# Tuning a minibinder against NAD(P)H-dependent oxidoreductase subunit E

The target, from Pseudomonadota NAD(P)H-dependent oxidoreductase subunit E: VQPFEHPGLGRKRAKATPKGRQVETSALREIEALIGDRPRRRDLLIEHLHLIQDHYHQIAAAHLAALADLMNLSFAEVFETASFYAH

The starting binder, 74 residues long: QSLRDRNIEGVIVEMLEMLYEEILEEDLSDSLVEFIFRQYKRYKRLAKREEYRRIIQEYIDGTREILEERERRR

Folding the sequences together gives this model.
Amino acid sequence: VQPFEHPGLGRKRAKATPKGRQVETSALREIEALIGDRPRRRDLLIEHLHLIQDHYHQIAAAHLAALADLMNLSFAEVFETASFYAH
Amino acid sequence: QSLRDRNIEGVIVEMLEMLYEEILEEDLSDSLVEFIFRQYKRYKRLAKREEYRRIIQEYIDGTREILEERERRR
Repeated sequence: VQPFEHPGLGRKRAKATPKGRQVETSALREIEALIGDRPRRRDLLIEHLHLIQDHYHQIAAAHLAALADLMNLSFAEVFETASFYAH
Repeated sequence: QSLRDRNIEGVIVEMLEMLYEEILEEDLSDSLVEFIFRQYKRYKRLAKREEYRRIIQEYIDGTREILEERERRR
């Protein structure tokens, strides 16, 4: 009875905020300010990661989560791209 | 770089938790889940604190089960 499988079914697209966790407001504001008026299109994901890395000299988890939220992408997708870019 | 390991280690575990929640809740592609699985194993090798190593191992075990289930459905 206690073991329960977490169903992930029924979702049409990646969730911006995981259940039970919120994107940090400070991280959201920081990335929002950094991106400014730049388009938030998926094809610019690498450009936005460049901005974060150039400004902060690292890519923090909170900033990745904030970027994913702002671009309406899954965190996993942003994480994968960031991992390839940081190579 | 060793002094930053504690700060970095906690940040990495937070990322791994967010990834695991998405694996459970979203229908991520098989290749993306496999990529994340490899990252969990990589980060477990890098983690120094036993608390974090145990947490990452749980993600490894759970992700392995998910991948095996997906393969059975194929």

The target site is mostly helical, taking in Ile59 to Ala65 and Ser74 to Ser83, with Arg13 and Arg21 nearby. Every structure and binding outcome here is a prediction from modeled complexes, not a measurement. The starting binder cannot be placed reliably on the target, and each step mutates the best design so far.

## The binder's first two helices

Step 1, Leu24Pro + Tyr43Arg, is predicted to bind worse. The mutations sit in helices 1 and 2, respectively. Neither version docks convincingly, so contacts offer no explanation, though proline lacks a backbone NH and may disturb the helix.

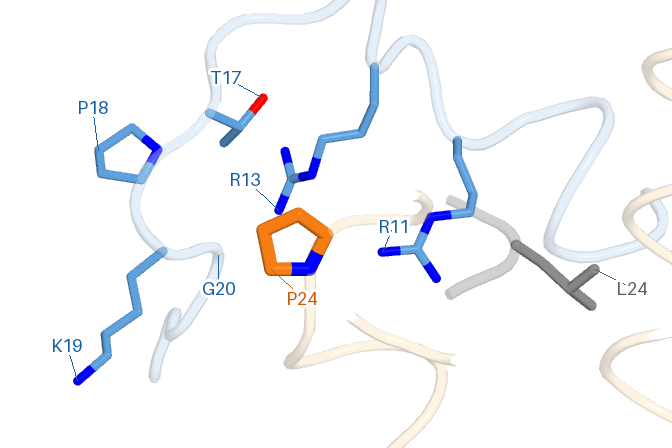
Leu24Pro near target Arg13, Thr17 and Pro18, with the old binder overlaid on the new pose (old side chain gray, new one orange, target residues blue). Only one of the repeated predictions is pictured each time, with dashes for its possible hydrogen bonds; only those that persist from model to model count as bonds in the text.

Step 2 combines Glu21Pro + Glu25Leu + Leu32Val + Phe35Met, and predicted binding is worse. The first pair lies in helix 1 and the second in helix 2, and the binder's position remains uncertain. Proline and beta-branched valine are both poorer helix formers than the residues they replace, which could contribute.

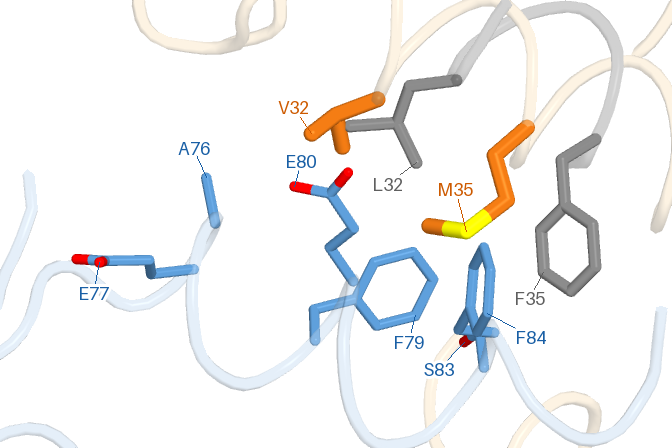
Phe35Met and Leu32Val beside target Ala76, Phe79, Glu80 and Phe84.

With Leu19Phe + Leu32Val, step 3 is predicted to destabilize the complex. It enlarges a hydrophobic side chain in helix 1 and shrinks one in helix 2. There is still no dependable interface to interpret, so the starting design stays.

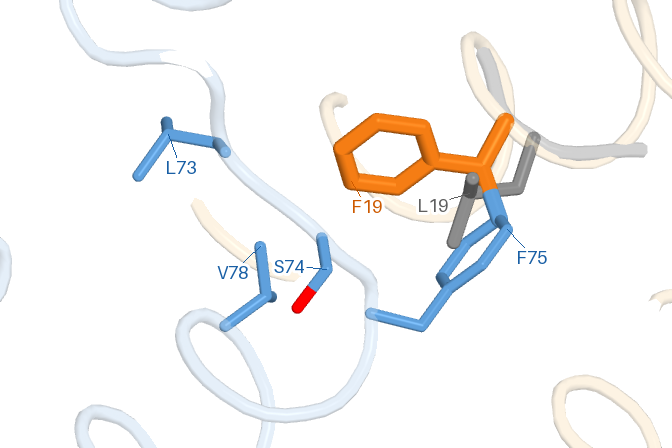
Leu19Phe near target Ser74, Phe75 and Val78, with the old binder overlaid on the new pose.

Step 4, Val11Asn + Glu26Asp, is predicted to bind far better, and the binder now takes a well-defined position. Its Asn11, in helix 1, hydrogen-bonds to the backbone of target Ile59 and Ala61 and rests against Ala60. Valine's side chain cannot make such bonds, while an amide can both donate and accept them. Binder Asp26, in the loop, only grazes target Arg11. Asn11 is the likelier cause, though the two arrive together. Both carry forward.

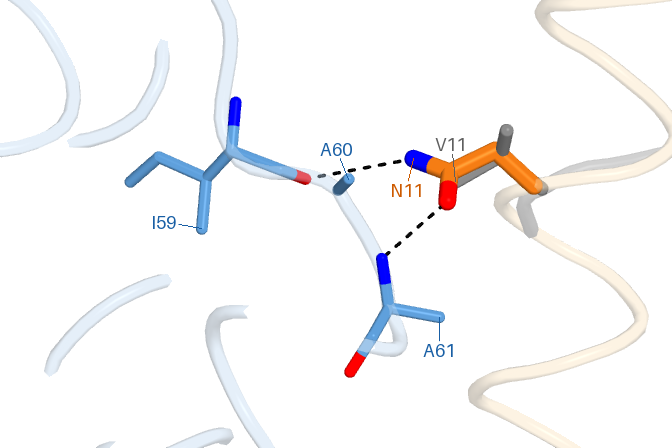
Val11Asn with target Ile59, Ala60 and Ala61, the old binder overlaid on the new pose.

## Helix 1 and its neighbors

In step 5, Glu14Thr + Leu19Met + Glu22Gln + Leu32Phe is predicted to bind far worse, and the docking becomes unreliable. All the replaced residues touched the target. In helix 1, Glu14 met target Ala61, and Leu19 met target Phe75, Ala76 and Phe79. In helix 2, Leu32 covered target Ala76 and Glu80.

Binder Glu22 formed a salt bridge with target Arg21 and hydrogen-bonded to the backbone of Phe75 and Ala76. Neutral glutamine may serve less well there, but the blame cannot be separated.

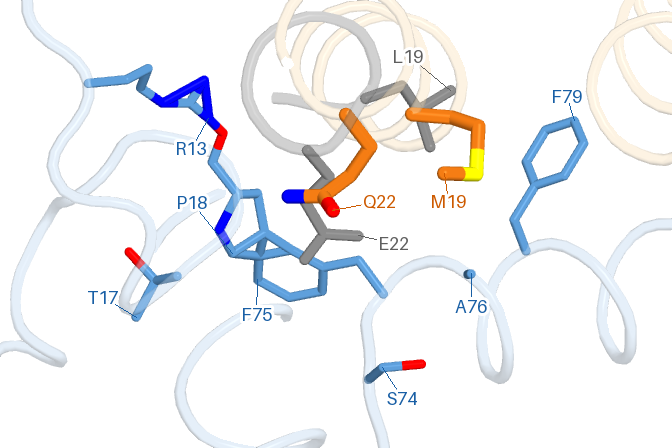
Glu22Gln and Leu19Met with target Ser74, Phe75, Ala76 and Phe79.

Step 6 brings Val13Phe + Met18Ile + Glu21Asp + Ile36Leu and is predicted to stabilize the complex. The binder shifts, and Leu36 in helix 2 lies against target Phe79, whereas isoleucine only brushed Ala76. In helix 1, Ile18 keeps methionine's contact with target Phe75 but gives up Ala61 and Ala65. Binder Phe13 makes no lasting contact, and Asp21 stays marginal to target Arg21.

Binder Glu22 loses its salt bridge to that arginine, so the bridge appears dispensable. Better hydrophobic cover of target Phe79 may explain the gain. This becomes the best design so far.

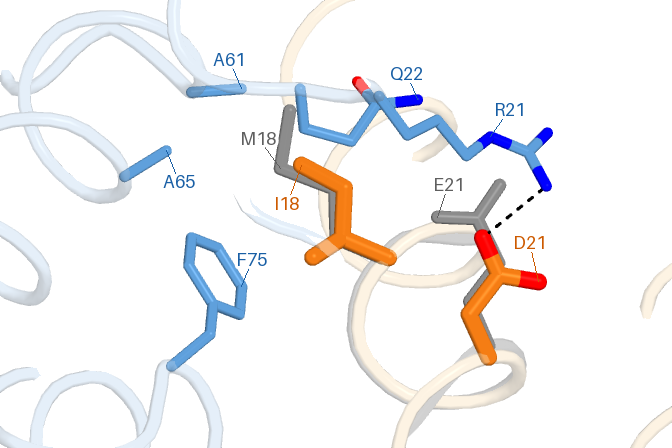
Met18Ile and Glu21Asp with target Arg21, Ala61, Ala65 and Phe75.

Predicted binding is far worse in step 7, Met15Arg + Glu17Arg + Ile18Val + Leu28Glu, which has no trustworthy placement. Binder Met15, in helix 1, lay among target Ala61, Leu64, Phe75 and Phe79, a nonpolar patch where a charge is probably costly. Also replaced are binder Glu17, which paired with target Arg21, Ile18, which touched target Phe75, and the loop's Leu28, which covered target Ala76.

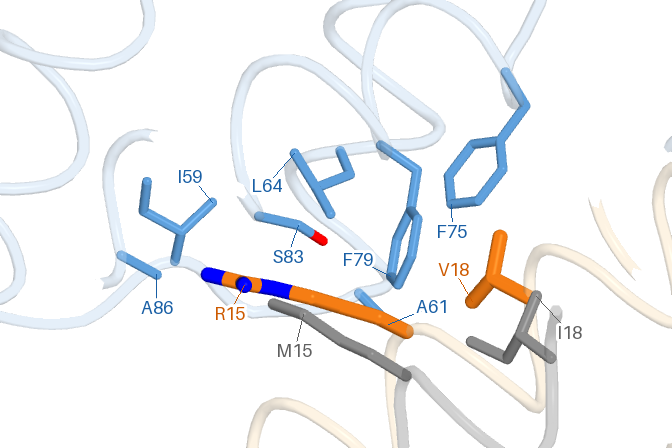
Met15Arg and Ile18Val with target Ala61, Leu64, Phe75 and Phe79.

Step 8, Asn7Leu + Ile18Lys + Leu28Ala + Phe35Tyr, is predicted to destabilize the complex severely, leaving the binder's position unresolved. Its Asn7, in helix 1, had no regular partner. Lys18 puts a charge where isoleucine met target Phe75, and Ala28 shortens the side chain that reached target Ala76. Tyr35 adds a hydroxyl to a ring that sat against target Phe79, Glu80 and Phe84. Any of these last three could spoil nonpolar packing.

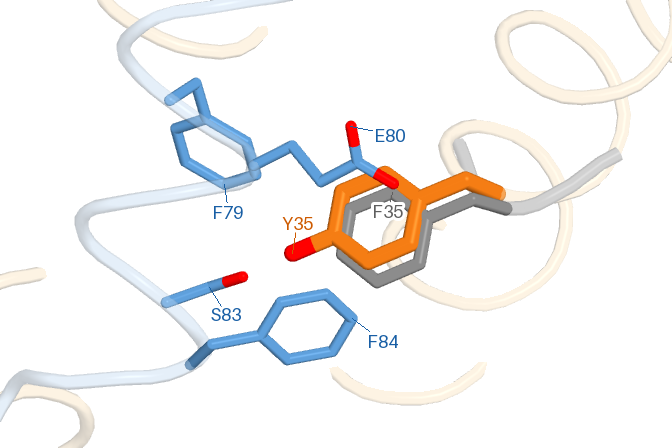
Phe35Tyr with target Phe79, Glu80 and Phe84, the variant overlaid on the earlier pose.

## Helix 2, the loop and the face around target Phe79

For step 9, Asn7Arg + Asn11Asp + Leu19Val + Phe35Ala, the prediction is worse binding. Binder Arg7 finds no steady partner, and Val19 keeps leucine's contacts. Asp11 holds the backbone bond to target Ala61 but loses Ile59, plausibly because a carboxylate cannot donate a hydrogen bond. Ala35 retains only target Glu80, giving up both phenylalanines. As the binder shifts, its Leu16 picks up target Phe79 and its Leu36 lets go.

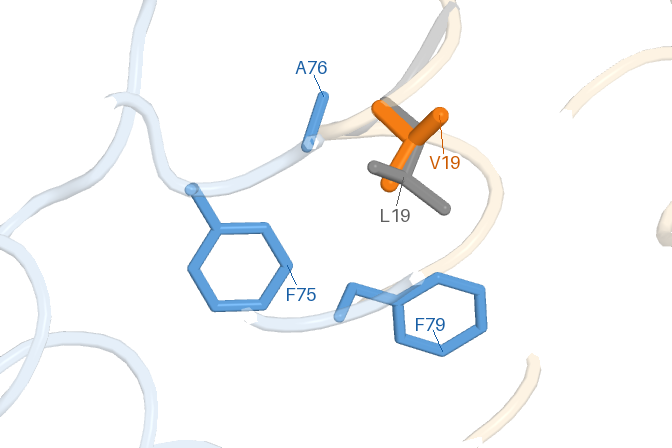
Leu19Val with target Phe75, Ala76 and Phe79, the old binder overlaid on the new pose.

Step 10, Ile18Met + Tyr43Phe, is predicted to bind worse. Binder Met18 touches target Phe75 as isoleucine did, and Phe43 in helix 2 turns a glancing contact with target Phe79 into a fuller one. The contacts do not explain the loss.

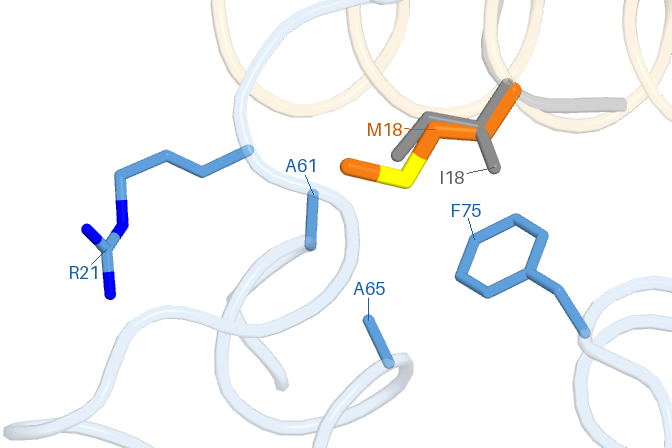
Ile18Met with target Ala61, Ala65 and Phe75, the old binder overlaid on the new pose.

Glu17Arg + Glu25Leu + Leu36Val + Tyr43Leu, step 11, is predicted to destabilize the complex greatly. Binder Arg17 loses the salt bridge to target Arg21, and Leu25 trades a light touch on target Thr17 for equally light ones on Arg13 and Lys15. In helix 2, the smaller Val36 and Leu43 both lose target Phe79. Binder Gln39 reaches that ring after a shift, but may be a poor substitute for hydrophobic cover.

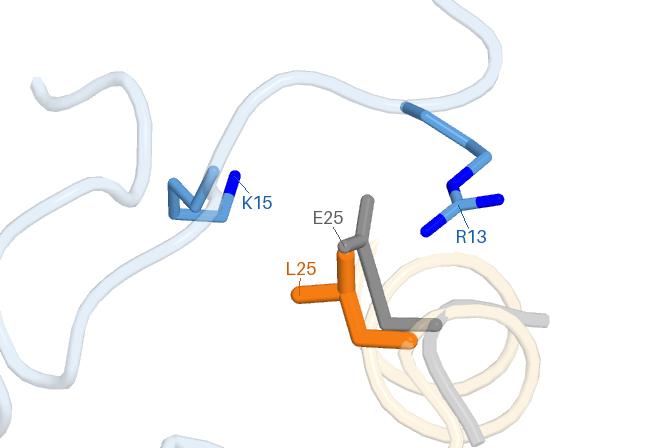
Glu25Leu near target Arg13 and Lys15, with the old binder overlaid on the new pose.

Step 12 tries Leu19Arg + Glu25Asp + Leu32Phe + Phe35Gln, with far worse predicted binding and no settled docking. Binder Arg19 and Gln35 put polar groups where hydrophobic side chains met target Phe79. Phe32 may be too bulky for leucine's place against target Ala76, Glu77 and Glu80. Binder position 25 had little contact to lose.

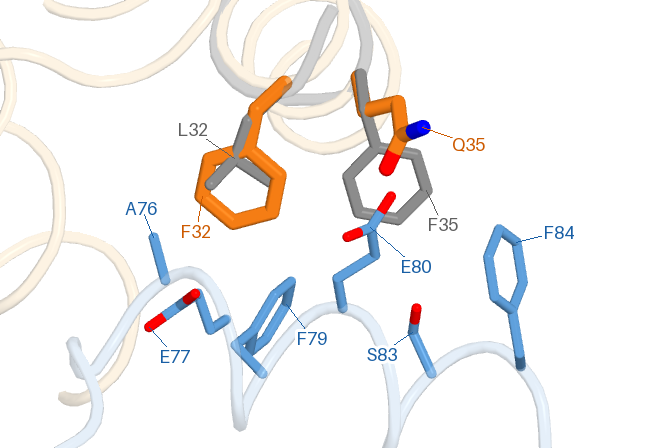
Leu32Phe and Phe35Gln with target Ala76, Phe79, Glu80 and Phe84, the variant overlaid on the earlier pose.

In step 13, Leu28Arg + Phe35Leu is predicted to bind far worse. The binder docks differently, and its loop residue Arg28 no longer holds target Ala76. Leu35 touches target Glu80 but neither Phe79 nor Phe84. Being hydrophobic may not be enough at position 35, although the loop mutation could also account for the result.

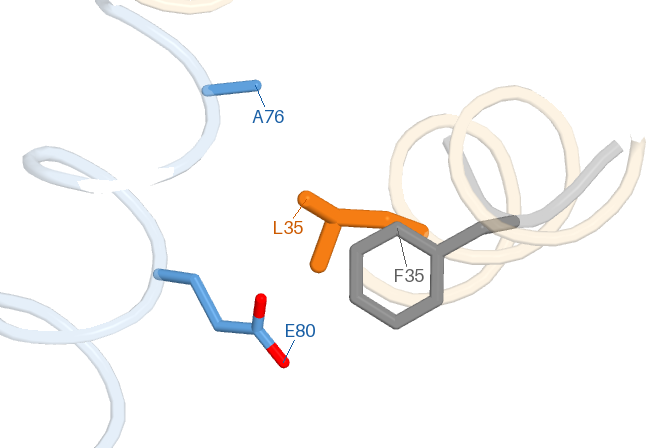
Phe35Leu with target Ala76 and Glu80, the old binder overlaid on the new pose.

## The faces toward target Ala61, Phe75 and Glu80

Step 14, Asp5Glu + Glu17Arg + Leu19Ala + Asp26Lys, is predicted to bind better. In helix 1, Glu5 stays off the interface, Arg17 gives up the salt bridge to target Arg21, and Ala19 keeps target Phe75 while losing Ala76 and Phe79. The loop's Lys26 just brushes target Ser74.

The binder shifts and its Leu16 gains target Phe79, so a small residue at 19 may let the helix settle more favorably. Glu17Arg also appeared in steps 7 and 11, which suggests it was not the main problem there. All four mutations join the best design so far.

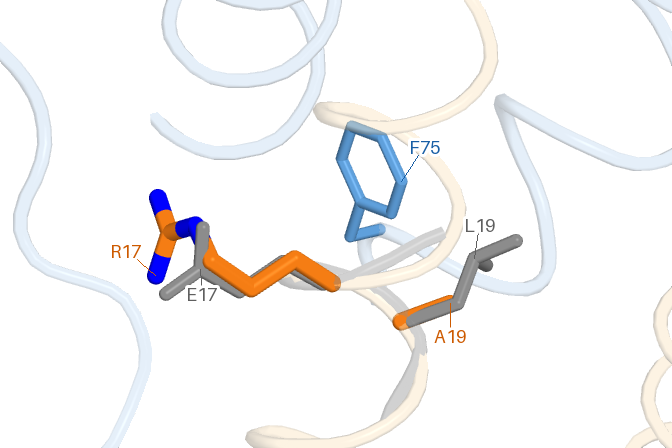
Leu19Ala and Glu17Arg with target Phe75, the old binder overlaid on the new pose.

Step 15, Asn11Asp + Ile18Met, is predicted to destabilize the complex sharply. As in step 9, binder Asp11 keeps its bond to target Ala61 but loses the one to Ile59, again pointing to the amide's donor group. Met18 adds target Ala61 and Ala65 to its Phe75 contact, while a shift takes binder Leu28 off target Ala76.

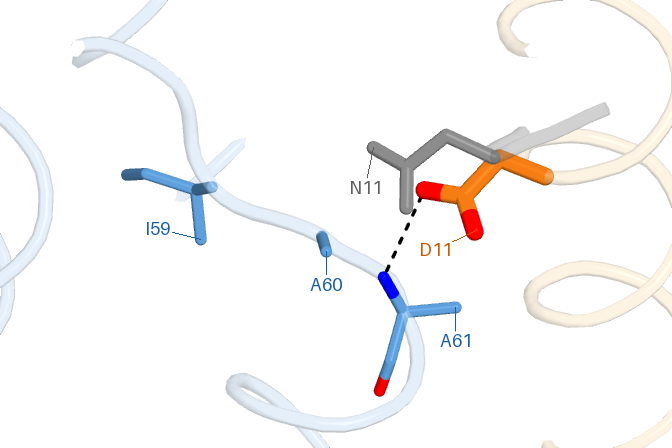
Asn11Asp with target Ile59, Ala60 and Ala61.

With Ala19Val + Tyr20Glu, both in helix 1, step 16 is predicted to bind far worse. Binder Val19 adds target Ala76 and Phe79, and Glu20 forms a salt bridge with target Arg11 where tyrosine had no stable contact. The binder moves, its Asn7 making a backbone-to-backbone bond with target Ile59 and its Ile8 meeting target Phe79 and Ala82. However, binder Asn11 loses its whole grip on target Ile59 to Ala61, which probably outweighs these gains.

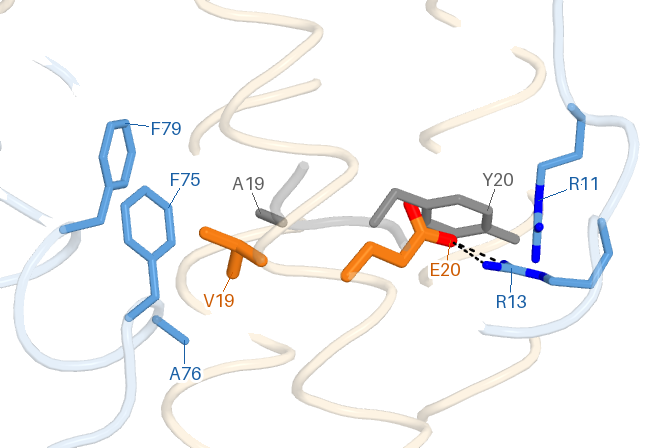
Tyr20Glu and Ala19Val with target Arg11, Phe75, Ala76 and Phe79, the old binder overlaid on the new pose.

Predicted binding is worse for step 17, Phe35Ile + Glu65Ile. Binder position 65, in helix 3, has no consistent target contact either way. Ile35 keeps target Glu80 but loses Phe79, and binder Leu28 slips off target Ala76 as the pose shifts. Losing the contact between aromatic rings is the likelier cause.

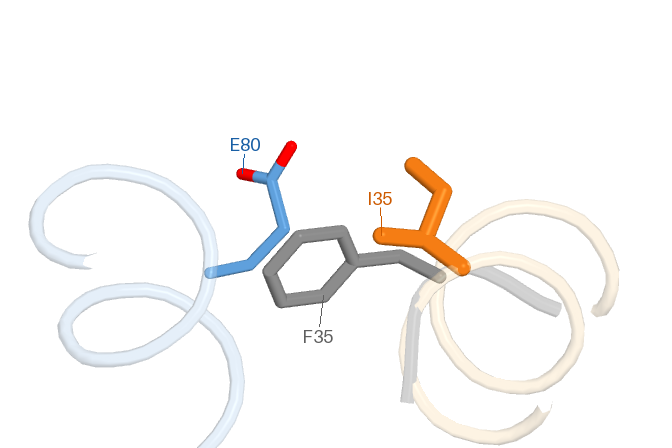
Phe35Ile with target Glu80, the old binder overlaid on the new pose.

## What the target wants from a binder

The best design overall comes from step 14: QSLRERNIEGNIFEMLRIAYDEILEKDLSDSLVEFLFRQYKRYKRLAKREEYRRIIQEYIDGTREILEERERRR

It has a confidently modeled interface and is predicted to bind far better than the start. It carries Asp5Glu + Val11Asn + Val13Phe + Glu17Arg + Met18Ile + Leu19Ala + Glu21Asp + Glu26Lys + Ile36Leu.

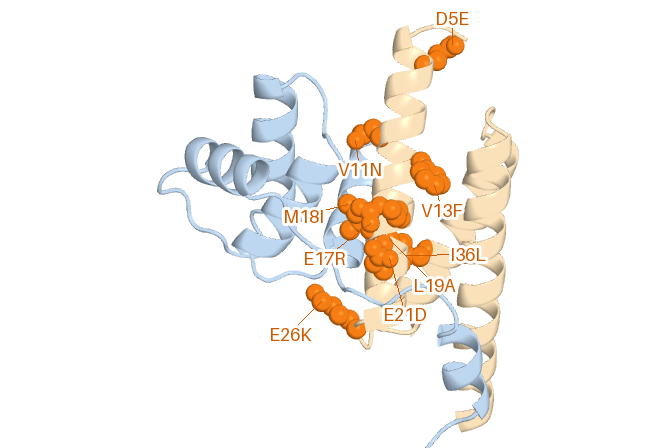
The final complex, with the target pale blue, the binder pale orange and side chains that differ from the start as orange spheres.

No mutation was tested alone, so these preferences are inferred. The predictions favor polar side chains that bond to the target's backbone: binder Asn11 at Ile59 and Ala61, and binder Glu22 at Phe75 and Ala76.

They also favor nonpolar cover for target Phe75 and Phe79. Binder Met15 reaches both rings, Ile18 and a small Ala19 meet Phe75, and Leu16, Leu36 and an aromatic Phe35 meet Phe79. Binder Leu28 and Leu32 cover target Ala76, while binder Glu14 and Gln39 add contacts with target Ala61 and Phe79, respectively.

The predictions argue against aspartate at binder position 11, charges at 15, 18, 19 or 28, and every replacement tried for Phe35. Salt bridges to target Arg21 appear expendable, and extra contacts are not worth a shift that dislodges binder Asn11.